# Fitting a minibinder to a YdcF family protein

The site on this YdcF family protein from Alphaproteobacteria posed a familiar chemical problem: leucines and a tryptophan lay among polar and charged side chains. Covering greasy surface releases water favorably, but burying a polar group without a partner is costly.

Target sequence: MSAAPLIVIFGAVVRPDGSPSAALLRRIGHGLEAAREHPDAPILCSGGAPRPGPTEASIMARVLLAAGIAPDRLVLDEASLTTLDNVAATVARVEVGGHPYVVACSDAYHLPRIWLLLALHGVECRSWRGREPTPLGHGIAMGLREVLAIPHNLARAMARRRRRTS

Starting binder, a helical miniprotein of 83 residues: SFLKEFIKDEKDAAEFLKKLFRLYEKAKDEPAYRGAVISTFAIFFAENKKYRKKFPKEYEKFLKEYRKHIDPNFTEEDLDRLN

Folding the sequences together gives this model.
Amino acid sequence: MSAAPLIVIFGAVVRPDGSPSAALLRRIGHGLEAAREHPDAPILCSGGAPRPGPTEASIMARVLLAAGIAPDRLVLDEASLTTLDNVAATVARVEVGGHPYVVACSDAYHLPRIWLLLALHGVECRSWRGREPTPLGHGIAMGLREVLAIPHNLARAMARRRRRTS
Amino acid sequence: SFLKEFIKDEKDAAEFLKKLFRLYEKAKDEPAYRGAVISTFAIFFAENKKYRKKFPKEYEKFLKEYRKHIDPNFTEEDLDRLN
Repeated sequence: MSAAPLIVIFGAVVRPDGSPSAALLRRIGHGLEAAREHPDAPILCSGGAPRPGPTEASIMARVLLAAGIAPDRLVLDEASLTTLDNVAATVARVEVGGHPYVVACSDAYHLPRIWLLLALHGVECRSWRGREPTPLGHGIAMGLREVLAIPHNLARAMARRRRRTS
Repeated sequence: SFLKEFIKDEKDAAEFLKKLFRLYEKAKDEPAYRGAVISTFAIFFAENKKYRKKFPKEYEKFLKEYRKHIDPNFTEEDLDRLN
């Protein structure tokens, strides 16, 4: 039975030349911060290959290894292409490892979607800073699109409505 | 939508709504998180029109919170336009 949380790094774009995007590097950096705070926690690197080339998870692993993270801490999910996939992989890993909570490492705007989806599966989620999810000062319309992958029609309707009322 | 994984019948819908209200209480002081929960209510009631009548207190609370925090002019027509 593990008392340690599961650290989860949510993937982002890998450039065509195989280098991590700025977004992916930020998320890996959050993962390194979490790894320092939780030295016994495994790290799930979650993200596949939406384009031909290396998976986001594999690039994360390479950067983490280069930064000195021990290989036996790393768990790779190279299949996920959507946030729903990332969450499913996370839930499965939490069940296997018995982790009491997840430390989610992503961009701040992405955290509300991650938190809600994990909470709907009964998984407690904290940010890479070890706190409960906190406001990021972003608009409510952004939160709507990020949480549900809201269809283009809904996002446009909501944006039009807000413009008229403000 | 992904809601089908959680909701197969009216009993599931009632439990799902209870869970959303508990999450709302945790999120209500955080605008982006509050918005995430409210938007989930919106998708639930948009995709399941029959539950607006079966859970009228929950539906009325959802409309009130949506108007308070997101769009004071939000209408059922706006909700019906959701896919």

All structures and outcomes here came from computation, and no affinity was measured. Each variant was made from, and compared with, the best design up to that point, called the reference.

## Helices 2 and 3 of the binder

The pairing of p.Gly35Asp and p.Ala36Glu merited a look because it severely impaired predicted binding. In helix 3, Gly35 had grazed target Leu144 and Ala36 had rested against target Val147. The variant had no reliable pose, so its contacts could not be read, and the starting design remained the reference.

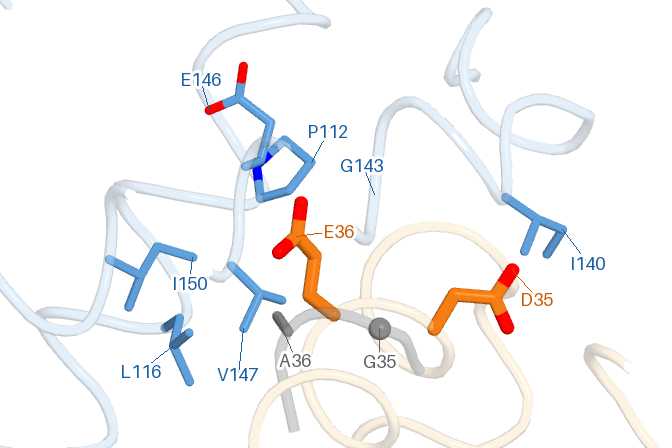
Binder p.Gly35Asp and p.Ala36Glu near target Pro112, Leu116 and Val147, with old side chains gray, new ones orange and target residues blue. Here and below, any dashes link polar atoms that lie close in one sampled model; the text goes by what most predictions agree on, which may be fewer bonds.

For the variant with p.Leu23Phe and p.Ile70Leu, predicted affinity was far below the reference. Leu23, in helix 2, had lain against target Trp115 and Ala119, while Ile70, in helix 5, had only brushed target Met158 and Arg162. No dependable pose emerged. A rigid ring may have been too bulky at position 23.

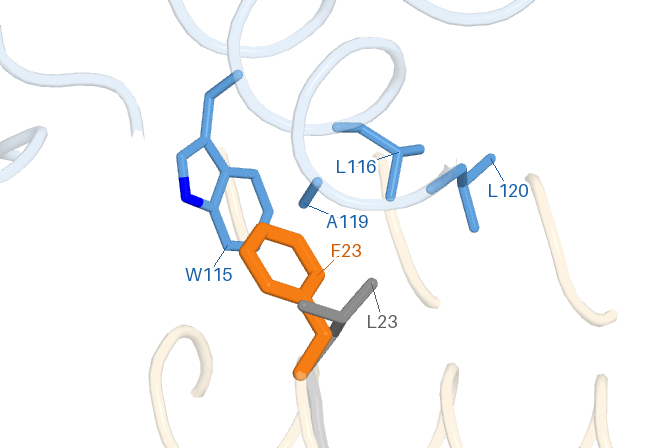
Binder p.Leu23Phe, overlaid on the earlier pose, with target Trp115 and Ala119.

## Helix 1 and the target's leucines

With p.Phe6Tyr and p.Asn73Met installed, the binder was predicted to be greatly inferior. Like the phenylalanine, Tyr6 lay against target Leu120 and His121, and it added a hydrogen bond to the histidine, but the pose shifted. Loop position 73 made no lasting contact before or after. An extra hydrogen bond was thus no guarantee of improvement.

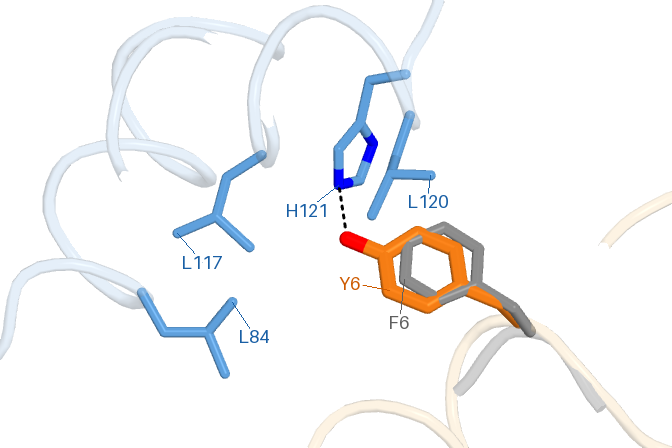
Binder p.Phe6Tyr with target Leu120 and His121.

The replacements p.Phe2Ile and p.Asp71Trp drew attention by weakening predicted binding. Phe2 had spanned target Leu84, Leu117, Leu120 and Leu148; in a shifted pose, isoleucine reached only Leu84. Loop residue 71 traded its salt bridge with target Arg161 for packing against that arginine, Leu154 and Met158. Either loss could have mattered.

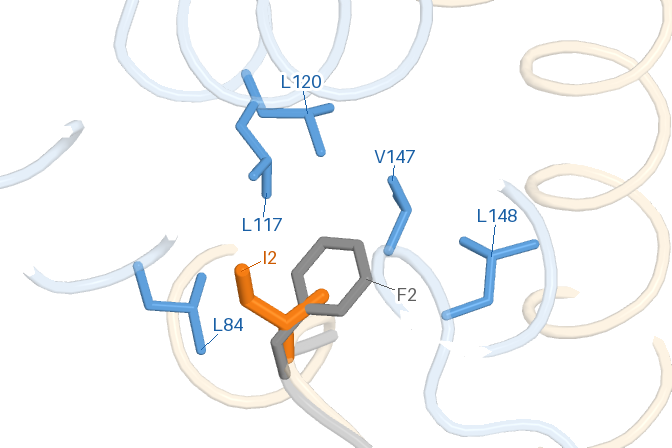
Binder p.Phe2Ile among target Leu84, Leu117, Leu120 and Leu148.

## Around the turn between helices 2 and 3

The variant with p.Glu30Gln and p.Arg81Lys had higher predicted affinity and became the reference. Loop residue 30 lost its faint touch on target Pro133. In helix 6, Arg81 had lacked a steady partner, and Lys81 sat near the like charge of target Arg160. Neither change explained the gain, although binder Ser39 and Ile43 now packed against target Ile150.

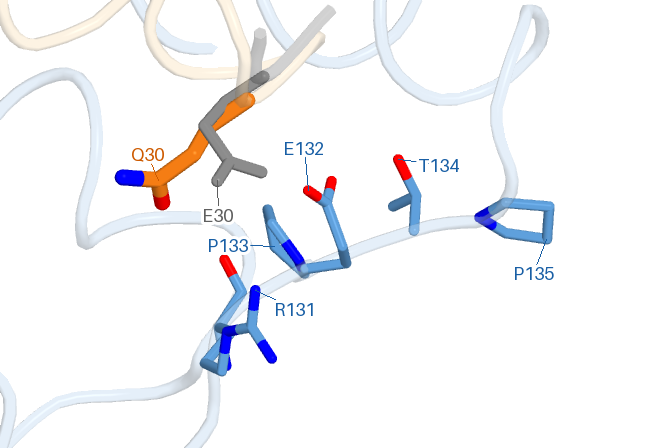
Binder p.Glu30Gln beside target Glu132, Pro133 and Pro135.

Carrying p.Ala27Val and p.Ala36Glu, the binder proved inferior in the prediction. Position 27, in helix 2, stayed against target Trp115. Ala36 had by now rested on target Pro112, and glutamate extended this to Leu116 and a salt bridge with Arg113. As the pose shifted, binder Tyr66 met target Leu154, but the contacts with target Ile150 and the bridge from binder Asp71 to target Arg161 disappeared, perhaps outweighing the gains.

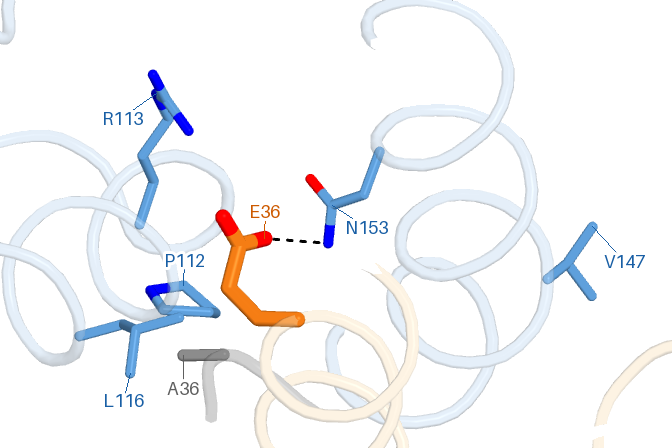
Binder p.Ala36Glu with target Pro112, Arg113 and Leu116.

Combining p.Ala27Val and p.Lys50Glu was instructive because it left predicted binding about the same. Valine met target Trp115 as alanine had, position 50 in helix 4 stayed off the interface, and binder Ile43 lost target Ile150. The larger side chain at 27 offered no evident benefit, and the reference stood.

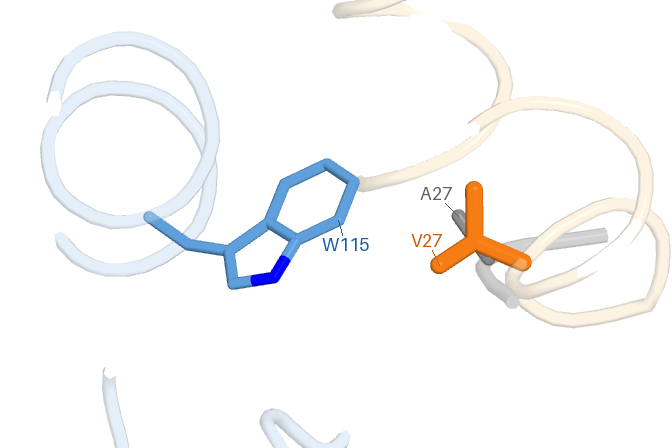
Binder p.Ala27Val against target Trp115.

## The aromatic pair in helix 1

Predicted affinity was far lower for the variant with p.Phe2Thr and p.Ala32Ile. Phe2 had covered target Leu84, Leu117, Leu120 and Ala149, whereas Ala32, in helix 3, had only skimmed target Pro112. The variant could not be placed reliably. Small, polar threonine was probably a poor cover for those leucines, though crowding at 32 remained possible.

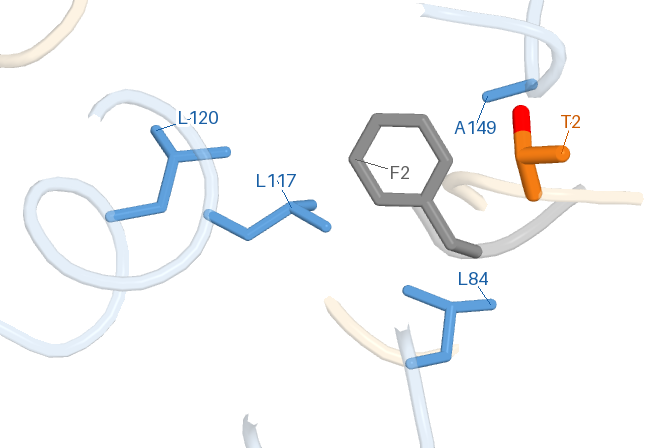
Binder p.Phe2Thr, overlaid on the earlier pose, with target Leu84, Leu117 and Leu120.

With p.Phe6Tyr and p.Phe74Tyr in place, the modelled binder was inferior. Tyr6 again kept its packing and hydrogen-bonded to target His121, while loop residue 74 lost a marginal contact with target Arg161. The binder shifted, gaining target Leu144 and Val147 but giving up Ile150 and Leu154. Both Tyr6 variants had moved, suggesting that the hydroxyl was awkward to accommodate.

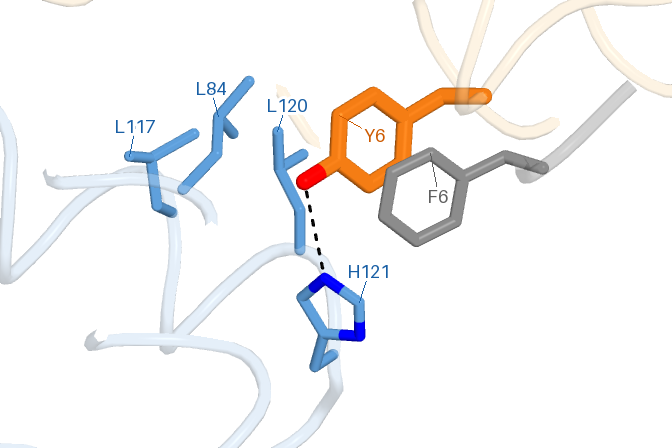
Binder p.Phe6Tyr beside target Leu117, Leu120 and His121.

## Helix 3 and its neighboring loop

The pair p.Ala36Glu and p.Lys50Glu deserved notice because it improved predicted binding, and it was carried forward. In a different pose, Glu36 went beyond alanine's contact with target Pro112, packing against Leu116 and Arg113 and forming a salt bridge with the latter. Position 50 still had no steady contact. The bridge plausibly helped, but Glu36 had also appeared in two poorer variants, so its value seemed to depend on the surrounding sequence and pose.

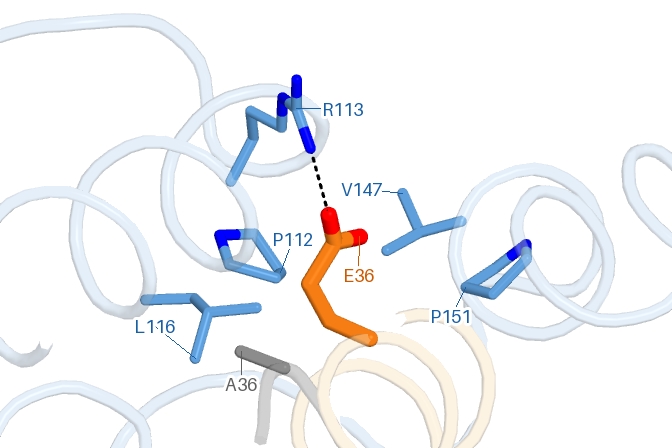
Binder p.Ala36Glu facing target Pro112, Arg113 and Leu116.

The variant with p.Gly35Asp, p.Ile43Lys and p.Asn73Lys showed higher predicted affinity and became the reference. The pose shifted, but none of these positions held a steady target contact before or after, so the contacts left the gain unexplained. Asp35 and Glu36, which had fared badly together in the starting design, were now both retained.

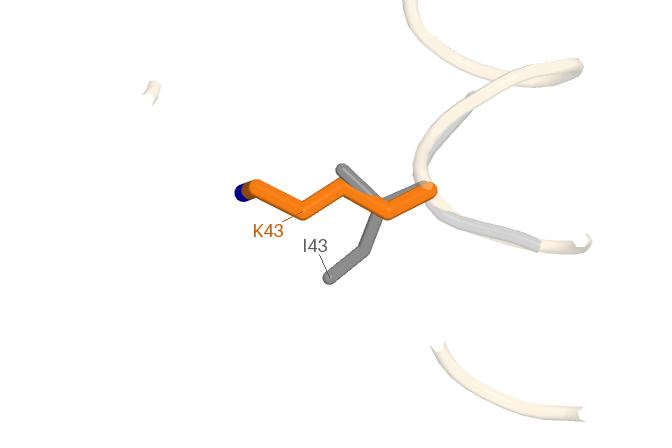
Binder p.Ile43Lys, with the old binder overlaid on the new pose and no target residue close enough to draw.

Once p.Gln30Asn and p.Glu36Ala were installed, the binder was predicted to be inferior. In a shifted pose, residue 30 went from grazing target Pro133 to packing against Pro135. Ala36 kept target Pro112 but lost Leu116 and the Arg113 salt bridge, a likely source of the decline.

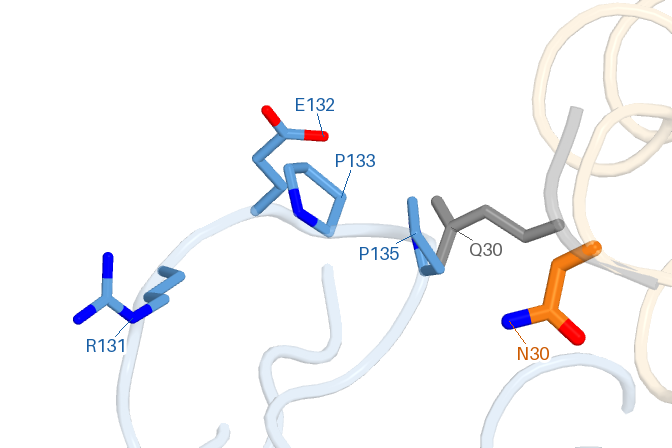
Binder p.Gln30Asn near target Pro133 and Pro135.

## The edges of the hydrophobic patch

Together, p.Phe2Leu and p.Phe6Asn repaid study because they impaired predicted binding. Leu2 kept target Leu84 and Leu117 but exchanged Arg113 for His121. Asn6 left target Leu120 and only brushed His121, to which binder Glu5 no longer hydrogen-bonded. The shift brought binder Lys26 onto target Pro135 and binder Val37 onto target Leu116, apparently too little to replace two aromatic rings.

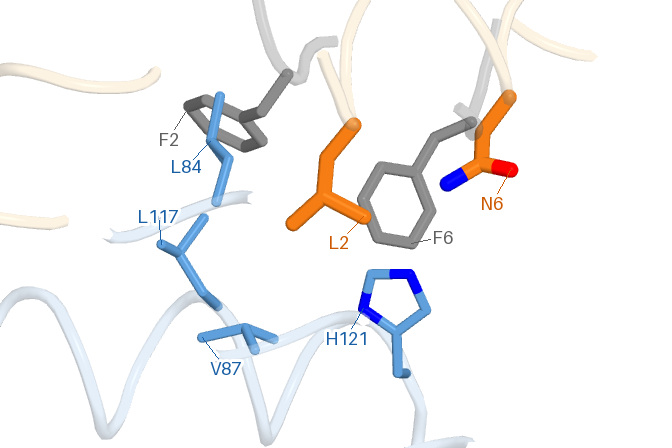
Binder p.Phe2Leu and p.Phe6Asn with target Leu84, Leu117 and His121, the old binder overlaid on the new pose.

For the variant with p.Gln30Glu, p.Glu36Ala and p.Lys73Asn, predicted affinity was lower. The pose moved, Glu30 settled against target Thr134 and Pro135, and position 73 stayed clear. Ala36 only skimmed target Pro112 and Leu116, the salt bridge vanished, and binder Thr40 lost target Leu116. This again suggested that Glu36 mattered in this pose, although it was never changed alone.

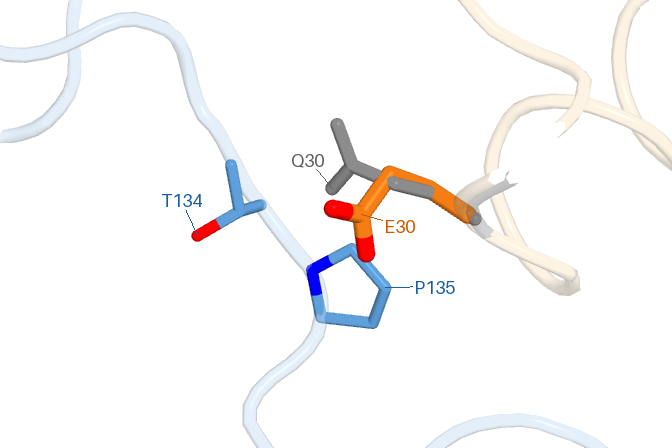
Binder p.Gln30Glu with target Thr134 and Pro135, the old binder overlaid on the new pose.

## Around target Trp115 and Leu120

With p.Phe16Trp and p.Leu23Phe, the binder was expected to be far inferior. In helix 2, Phe16 had rested on target Leu120, and Leu23 on target Trp115 and Ala119. As with the earlier Phe23 variant, no trustworthy pose was found, strengthening the suspicion of crowding at 23.

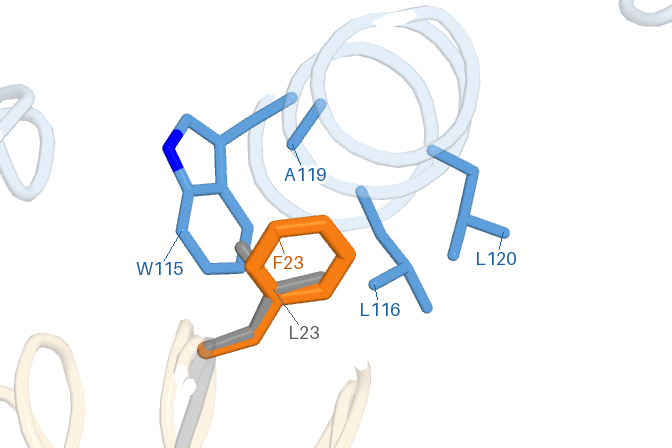
Binder p.Leu23Phe, overlaid on the earlier pose, near target Trp115, Ala119 and Leu120.

The replacements p.Phe16Trp and p.Tyr33Met were worth examining because they sharply weakened predicted binding. Trp16 still met target Leu120. In helix 3, Met33 kept target Pro112 and Trp115 but lost tyrosine's contact with Leu111. The pose shifted, and binder Glu5 lost its hydrogen bond to target His121. Excess bulk at 16, the missing ring at 33, or both could have been responsible.

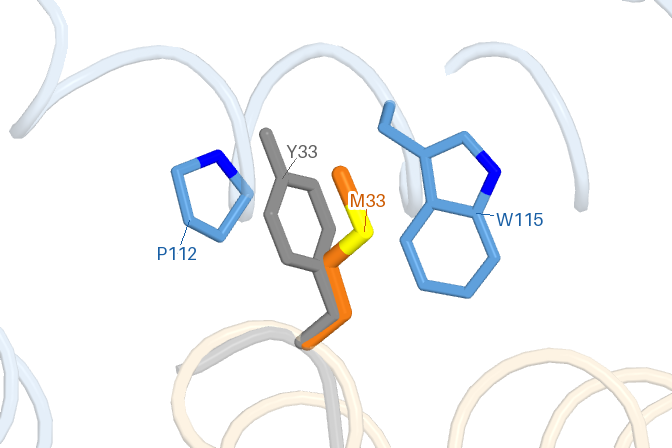
Binder p.Tyr33Met against target Pro112 and Trp115.

## What the target wanted from a binder

The best design carried p.Glu30Gln, p.Gly35Asp, p.Ala36Glu, p.Ile43Lys, p.Lys50Glu, p.Asn73Lys and p.Arg81Lys. It was predicted to bind far better than the starting design, with a confidently modelled interface.

Its sequence: SFLKEFIKDEKDAAEFLKKLFRLYEKAKDQPAYRDEVISTFAKFFAENKEYRKKFPKEYEKFLKEYRKHIDPKFTEEDLDKLN

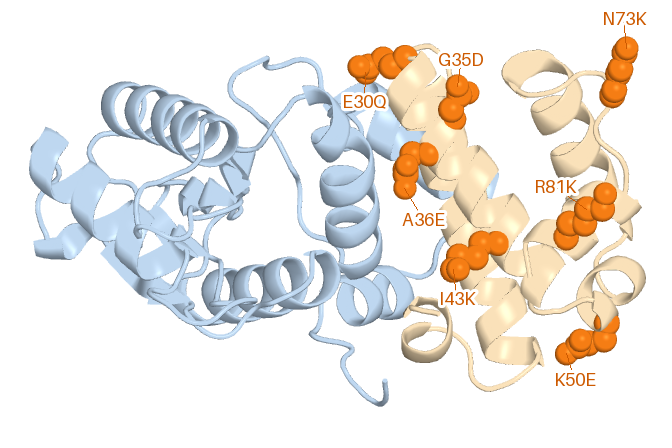
The whole final complex, with the target pale blue, the binder pale orange and side chains that differ from the start as orange spheres.

The predictions favored a hydrophobic center built on the binder's original side chains. Phenylalanines at 2, 6 and 16 covered target Leu84, Leu117 and Leu120. Binder Leu23, Ala27, Tyr33 and Val37 gathered around target Trp115, with the tyrosine ring also reaching Leu111 and Pro112. Binder Thr40 and Lys26 rested on target Leu116 and Leu136, respectively.

Around that center, the favored design supplied polar partners: binder Glu36 for target Arg113, binder Glu5 for target His121, and binder Lys19 for the backbone of target Leu120. Charged residues were accepted away from the interface at binder positions 35, 43, 50 and 73.

The predictions disfavored variants with smaller side chains at binder position 2, tyrosine or asparagine at 6, tryptophan at 16, phenylalanine at 23 or methionine at 33, as well as a return to alanine at 36 once the pose had changed. Because replacements always came in groups, these preferences remained inferences.